Biochemist: What is the target here?

Structural biologist: It is NIS1, a secreted protein from Diaporthales, an order of fungi; the sequence shown may be only one domain of it. The binder is a nanobody, a single antibody domain that meets its target mainly through three loops, CDR1, CDR2 and CDR3. Everything we discuss, structures and outcomes alike, is a model's prediction and not a laboratory result.

Biochemist: These are the sequences, each numbered straight through from its first residue.

Target sequence: MRASSVLTASASLFSLAHARIFGVGVPSTIKPGDTFDLIIEAQNYIQPVTDVAIAVGYSLGGAPAADGLGIFLTAFDLVDESNVPVNYNKSVTLPATAHTGAATFTASLTTLYGARYEPTLVPFSISFTIGNETSTAYVYDGL

Starting nanobody: QVQLQESGGGLVQAGGSLRLSCAASGNTLSDYAVGWYRQAPGKEREFVAAIYSNGITDYADSVKGRFTISRDNAKNTVYLQMNSLKPEDTAVYYCASGARRYWGQGTQVTVSS

Backbone model:
Amino acid sequence: MRASSVLTASASLFSLAHARIFGVGVPSTIKPGDTFDLIIEAQNYIQPVTDVAIAVGYSLGGAPAADGLGIFLTAFDLVDESNVPVNYNKSVTLPATAHTGAATFTASLTTLYGARYEPTLVPFSISFTIGNETSTAYVYDGL
Amino acid sequence: QVQLQESGGGLVQAGGSLRLSCAASGNTLSDYAVGWYRQAPGKEREFVAAIYSNGITDYADSVKGRFTISRDNAKNTVYLQMNSLKPEDTAVYYCASGARRYWGQGTQVTVSS
């Protein structure tokens, strides 16, 4: 007699769980040419959310124009990660040609909220440093 | 470092109004998302309202139509206007930023019937 691992039969109950992206994080310092983890923070939410995509970029100095990402880095399809209340990572590479100094990491999350699937652009903006080594310490924006 | 300071809490009768303030030092709030949270006795802290850097706002269903979040960039301050208050709104209200890495000390709101 063996206890079944069908505790995951309740996974269909967990598939009814809802989650929303509340924040993003990057290393406080990133070396040009390095690949780093973009941390995406997701937590329980009472309504369903469809996270469609996140596009990320950076600018030297302060934040770019209000609707801009600065220098484009990459984008990710997020549909398959939606509504899971577990933080996850996406790999991003800072170009080897990036100039050192104070910088701003930008993200634009395209998400559909609630039963009406209302498309919303959620911005994130994080001051960081382009420097000689990629840090283990992280900085965040979000709720 | 980022420091957040709430003010404006107090005792108010049901149906009344209060305006909470969250003043920041050490960052420019208009560049970041800012959230209001609340915690009633014996309950977990819950989301109330948010304002993003682009001015988009979001609200918990329980406060939609009664609460309004806004920002004054010149004062580096975020406000929560609370109208039509109910006893169920009684809680300590906190502002937060940095994906909840920075919190104020909280301000008590008590709504009497």
């Amino acid at each position: 007699m063996r206890a079944s691992s069908v505790l995951t039969a309740s996974a269909s109950l967990f598939s009814l769980a809802h989650a929303r992206i509340f924040g993003v994080g990057v290393p406080s310092t990133i070396k040009p040419g390095d690949t780093f983890d973009l941390i995406i923070e997701a937590q329980n939410y009472i309504q369903p959310v469809t996270d469609v995509a996140i596009a990320v970029g950076y600018s030297l100095g302060g934040a770019p124009a209000a609707d801009g990402l600065g220098i484009f880095l990459t984008a990710f399809d997020l549909v398959d990660e939606s509504n899971v209340p577990v933080n996850y990572n996406k790999s991003v590479t800072l170009p080897a040609t990036a100039h050192t100094g104070a910088a701003t990491f930008t993200a634009s999350l395209t998400t559909l909220y609630g039963a009406r699937y209302e498309p919303t652009l959620v911005p994130f903006s994080i001051s960081f440093t382009i420097g000689n080594e990629t840090s283990t310490a992280y900085v965040y924006d979000g709720l | 470092q980022v420091q957040l300071q709430e003010s404006g809490g107090g005792l108010v009768q049901a149906g009344g109004s209060l305006r909470l303030s969250c003043a920041a030092s050490g960052n420019t709030l208009s560049d970041y998302a800012v959230g209001w949270y609340r915690q009633a006795p014996g309950k977990e802290r819950e989301f109330v309202a948010a304002i993003y850097s682009n001015g988009i706002t979001d609200y918990a269903d329980s406060v939609k139509g009664r609460f309004t979040i806004s920002r004054d960039n010149a004062k580096n301050t975020v406000y929560l206007q609370m109208n039509s208050l109910k006893p169920e709104d009684t809680a300590v209200y906190y502002c937060a930023s940095g994906a909840r890495r920075y919190w104020g000390q909280g301000t008590q709101v008590t709504v009497s019937s």

Where does the nanobody sit?

Structural biologist: On a patch built largely from strands, with R20, E41, Q43, V122, P123, S125, Y140, D141 and G142 of the target, plus loop residues such as A63 and L143. It mixes charge, exposed backbone and greasy surface. In the starting model, the binder's D58 forms a salt bridge with the target's R20, and its R101 forms one with E41. The binder's Y52 reaches R20, V122, P123 and L143, while A33 and A99 lie against the stretch from D141 to L143.

Biochemist: Take N54L first, in CDR2. N54 uses its side chain to hydrogen-bond the backbone of the target's L121, and it also rests on P123. What does leucine do?

Structural biologist: It comes out behind in the prediction, by a plain margin, so N54 stays. L54 still touches P123 and adds A66, but the bond to L121 is gone. Leucine's side chain cannot hydrogen-bond, which probably accounts for some of the loss.

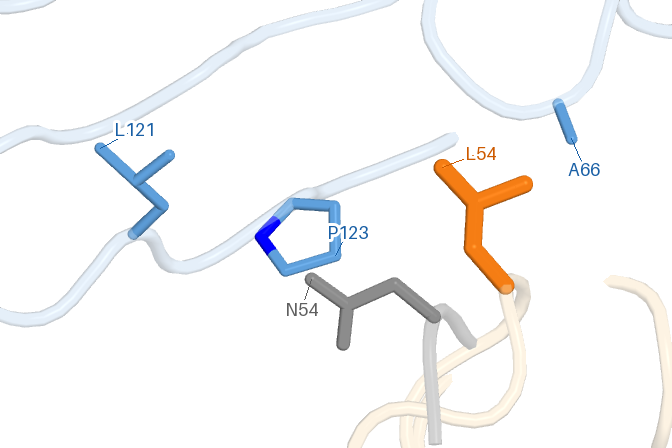
Close-up of N54L, with the old side chain in gray, the new one in orange and the target's A66, L121 and P123 in blue. Here and below, any dashes link polar atoms that lie close in one sampled model; the text follows the consensus of the predictions, so the two can differ.

Biochemist: Next is A33Y in CDR1. A33 is small, hydrogen-bonds D141 through its backbone and sits against G142 and L143. Does a large aromatic ring work there?

Structural biologist: The mutation is predicted to be very harmful, and A33 is kept. The model no longer places the nanobody with any confidence, so there are no new contacts to read. Tyrosine is far bulkier than alanine, and a lack of room beside G142 and L143 is a reasonable guess.

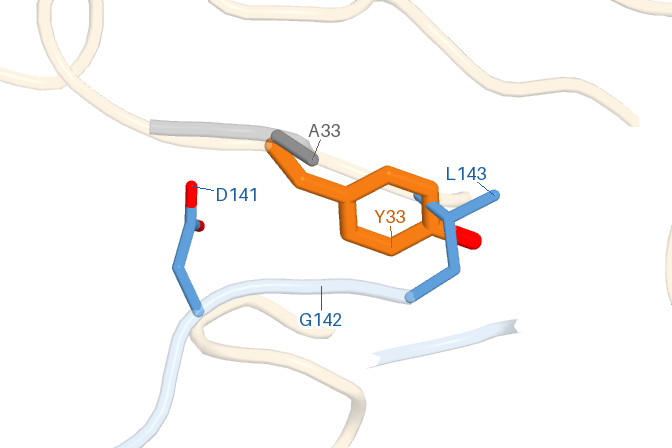
Close-up of A33Y, the variant laid onto the earlier design's pose, with the target's D141, G142 and L143.

Biochemist: Then R101P, in CDR3. R101 pairs with the target's E41 and lies along Y140.

Structural biologist: That design falls far behind in the prediction, again without a trustworthy pose, and R101 remains. Proline has no charge to offer E41, so losing the salt bridge is the likeliest reason.

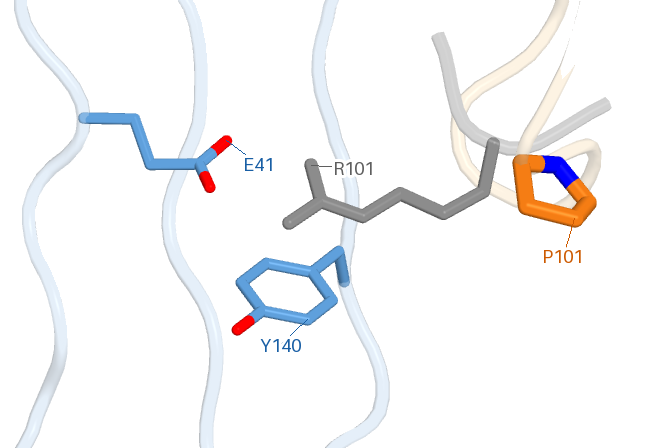
Close-up of R101P, the variant laid onto the earlier design's pose, with the target's E41 and Y140.

Biochemist: D58E keeps the negative charge in CDR2 but lengthens the side chain. D58 already has its salt bridge with R20. Does the extra length matter?

Structural biologist: It is computed to be highly favorable, and E58 is carried forward into the best design so far. The salt bridge with R20 is still there. Away from the mutation, the backbone of the binder's D31 now hydrogen-bonds S125. Glutamate's longer reach may suit R20 better, but the contact list shows the same pairing before and after, so it doesn't fully explain so large a gain.

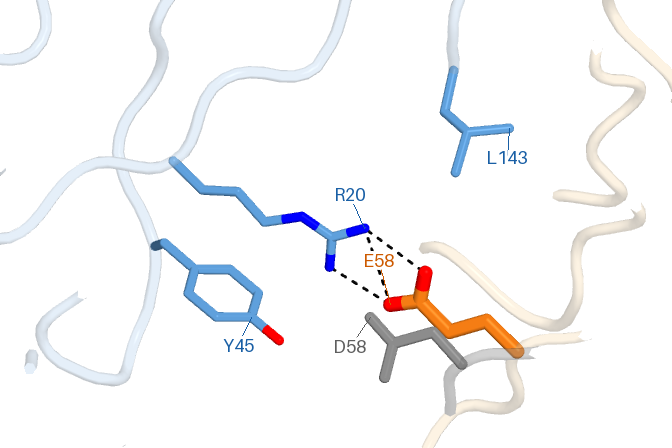
Close-up of D58E, with the target's R20, Y45 and L143.

Biochemist: With E58 in place, what about E58Y? It swaps the acid that pairs with R20 for an aromatic residue that can still hydrogen-bond.

Structural biologist: The mutation is predicted to diminish binding strongly, so E58 stays. Y58 does find R20, with a hydrogen bond and contact along the side chain. What it lacks is a negative charge to set against the arginine's positive one, and that probably outweighs the added surface.

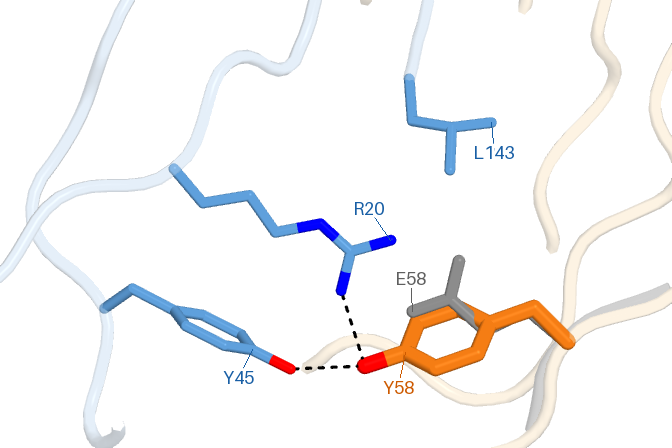
Close-up of E58Y, with the target's R20, Y45 and L143.

Biochemist: Now D31L, in CDR1. In the best design so far, D31 touches the target through its backbone, which hydrogen-bonds S125. What happens when the side chain turns from acidic to greasy?

Structural biologist: This one comes out ahead in the prediction, by a plain margin, and L31 joins E58 in the best design so far. The backbone bond to S125 survives, and the leucine side chain now covers the target's A63. A nonpolar side chain suits a nonpolar neighbor, whereas the aspartate had no charged partner among its listed contacts.

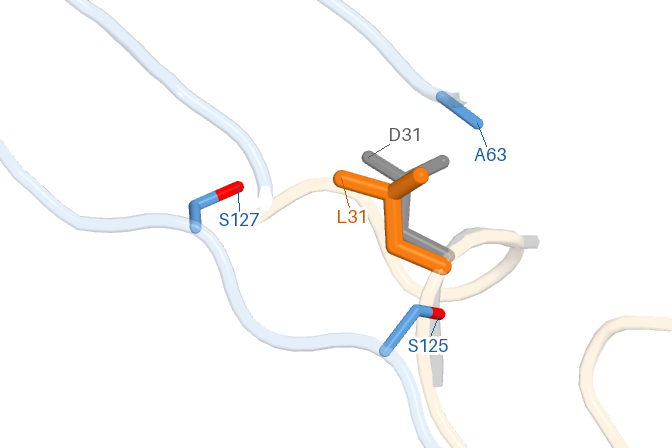
Close-up of D31L, with the target's A63, S125 and S127.

Biochemist: G98N puts a polar side chain in CDR3, where G98 only grazes Y140, D141 and G142.

Structural biologist: It is predicted to be harmless, level with the best design so far, which keeps G98. The N98 side chain gains a hydrogen bond to the backbone of Y140, yet the prediction doesn't move. One added bond need not be a net gain, perhaps because polar groups give up water to form it.

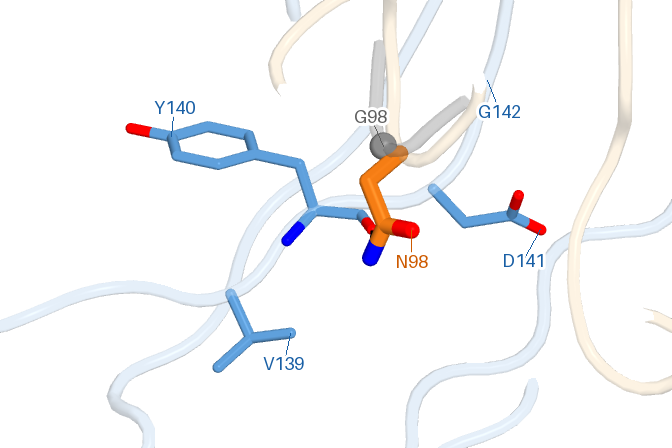
Close-up of G98N, with the target's V139, Y140, D141 and G142.

Biochemist: Next door is A99I. A99 and the target's G142 are joined backbone to backbone, and the small side chain rests on that glycine. Is there a case for more greasy surface?

Structural biologist: Not in the prediction, where the mutation is computed to be very unfavorable. A99 stays, and the model finds no reliable placement for the isoleucine version. A bulkier side chain may not fit where the two backbones run so close.

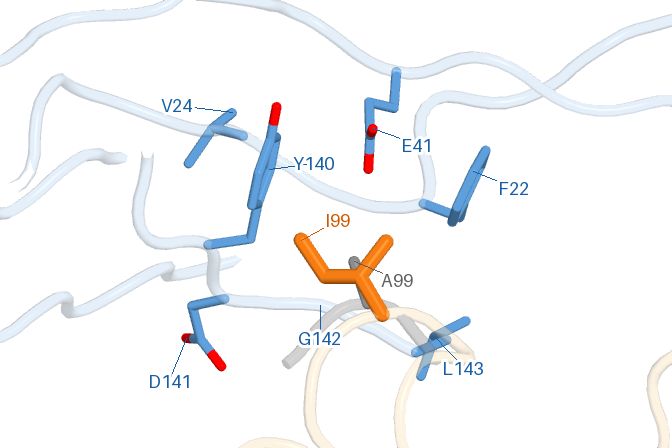
Close-up of A99I, with the target's F22, V24, E41, Y140, D141, G142 and L143.

Biochemist: Back to position 101 with R101L. Leucine is fairly long and could still lie near Y140, but it cannot pair with E41.

Structural biologist: The design lands far behind the best so far, and R101 is retained. Once more the predicted pose is too uncertain to interpret. As with proline, the missing positive charge is the simplest explanation.

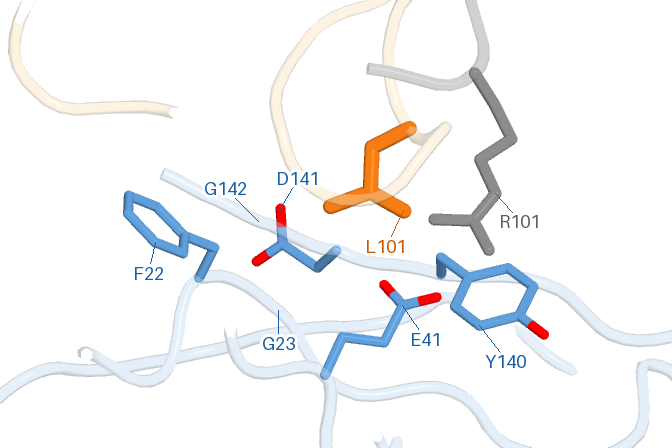
Close-up of R101L, with the target's F22, G23, E41, Y140, D141 and G142.

Biochemist: Y52I is in CDR2. Y52 hydrogen-bonds R20 and spreads over V122, P123 and L143.

Structural biologist: Isoleucine is predicted to be very harmful here, so Y52 stays, and the modelled complex loses its confident arrangement. Isoleucine is greasy but smaller, with neither an aromatic ring nor a hydroxyl. It probably can't do both of tyrosine's jobs.

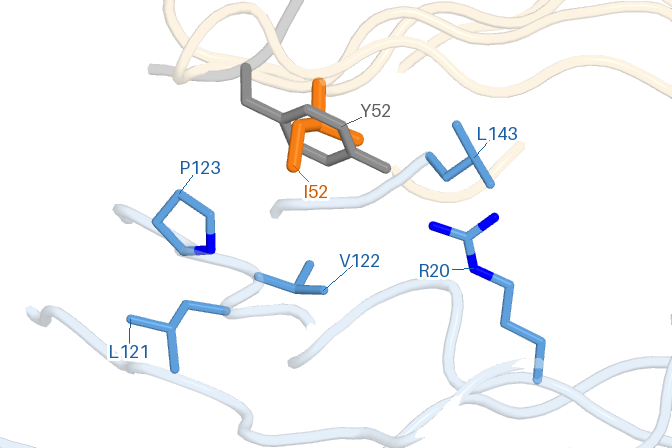
Close-up of Y52I, with the target's R20, L121, V122, P123 and L143.

Biochemist: A99R returns to the alanine beside G142, this time with a long, positively charged side chain. E41 is close by.

Structural biologist: It still drops far behind in the prediction, and A99 is kept. On paper the contacts look richer: R99 forms a salt bridge with E41, touches Y140, D141 and G142, and keeps the backbone bond to G142. So the contacts don't explain the result. A cost in fitting so large a side chain is possible, but that is only an inference.

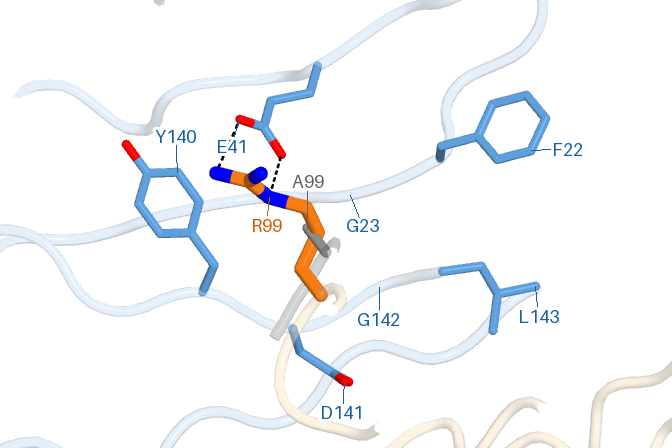
Close-up of A99R, with the target's F22, G23, E41, Y140, D141, G142 and L143.

Biochemist: L31I tests the shape of the greasy residue in CDR1. L31 covers A63, and its backbone bonds S125.

Structural biologist: The prediction barely separates the two, so L31 remains. I31 turns to S125 and I126 instead, and the contact with A63 and the backbone bond are no longer listed. Both side chains are nonpolar and alike in size, which may be why the exchange is neutral.

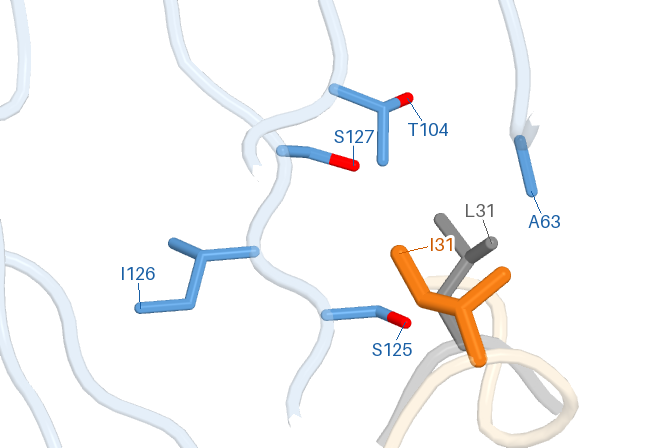
Close-up of L31I, with the target's A63, T104, S125, I126 and S127.

Biochemist: N54Y goes back to CDR2. In the best design so far, N54 rests on P123, and its bond to L121 is no longer listed. Could a larger residue that keeps a polar group do more?

Structural biologist: It is computed to be unfavorable, plainly though not drastically, and N54 holds its place. Y54 hydrogen-bonds the backbone of P64 and leans on D67. Its neighbor I56 takes up the contact with P123, while A33 loses its touch on L143. The tyrosine seems to trade contacts rather than simply add them.

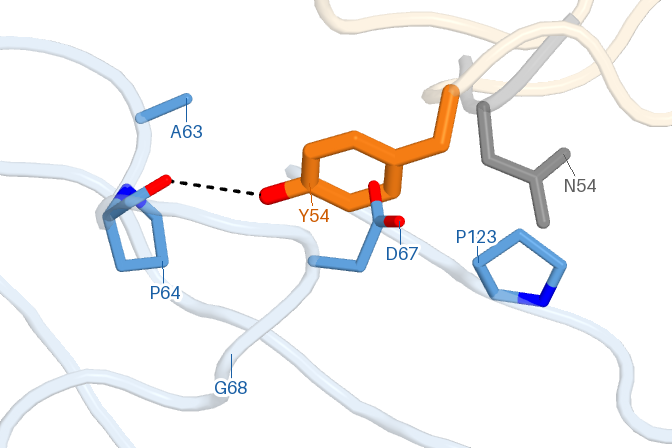
Close-up of N54Y, with the target's A63, P64, D67, G68 and P123.

Biochemist: R101Y offers an aromatic, hydrogen-bonding side chain in place of the arginine that pairs with E41 and lies on Y140.

Structural biologist: That mutation is predicted to diminish binding greatly, and R101 stays. No dependable pose comes out. Tyrosine brings a ring and a hydroxyl but no positive charge, in keeping with the proline and leucine versions.

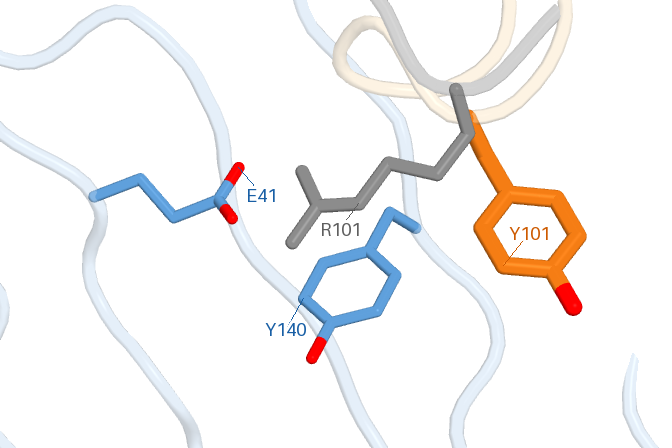
Close-up of R101Y, with the target's E41 and Y140.

Biochemist: The last is N54R, a long, positively charged side chain where N54 sits on P123. The target's D67 is in the neighborhood.

Structural biologist: It comes out far behind in the prediction, so N54 is kept. R54 touches A66 and D67 and hydrogen-bonds the backbone of G68, while I56 again moves onto P123. No salt bridge with D67 is listed, and the new contacts don't account for the size of the drop.

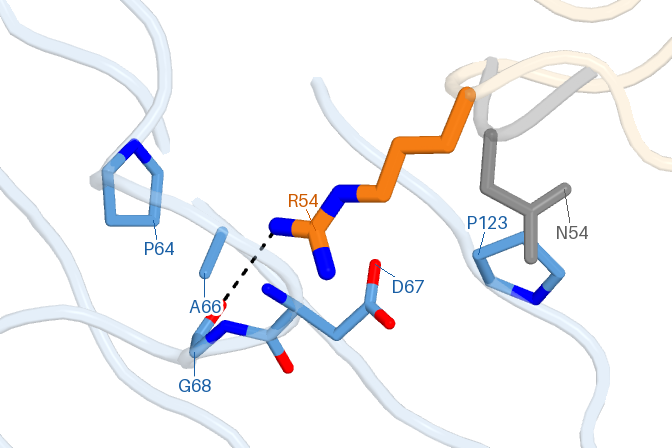
Close-up of N54R, with the target's P64, A66, D67, G68 and P123.

Biochemist: Which design finishes as the best?

Structural biologist: The one carrying D58E + D31L, predicted to be far better than the start.

Final nanobody: QVQLQESGGGLVQAGGSLRLSCAASGNTLSLYAVGWYRQAPGKEREFVAAIYSNGITEYADSVKGRFTISRDNAKNTVYLQMNSLKPEDTAVYYCASGARRYWGQGTQVTVSS

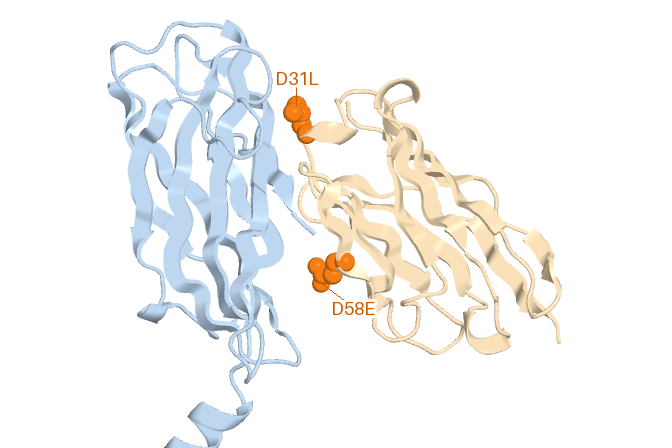
The whole final complex, with the target in pale blue, the binder in pale orange and the side chains that differ from the start as orange spheres.

Biochemist: So what does this target want from a binder?

Structural biologist: The predictions favor matching its charges first. Position 58 wants an acid facing R20, with glutamate preferred to aspartate and tyrosine a poor substitute. Position 101 wants arginine facing E41, since proline, leucine and tyrosine all fall far behind; lysine is untested.

Biochemist: And the uncharged positions?

Structural biologist: Y52 should stay aromatic and able to hydrogen-bond, though isoleucine is the only alternative tried. Positions 33 and 99, against D141, G142 and L143, favor a small alanine; avoid bulk there, even when it brings a new salt bridge, as A99R does. Position 31 favors a nonpolar side chain, with leucine and isoleucine about equal. Position 54 favors asparagine over leucine, tyrosine and arginine, for reasons the contacts leave partly open. Position 98 tolerates asparagine without gaining from it. The wider lesson is that a longer list of contacts does not guarantee a better predicted binder.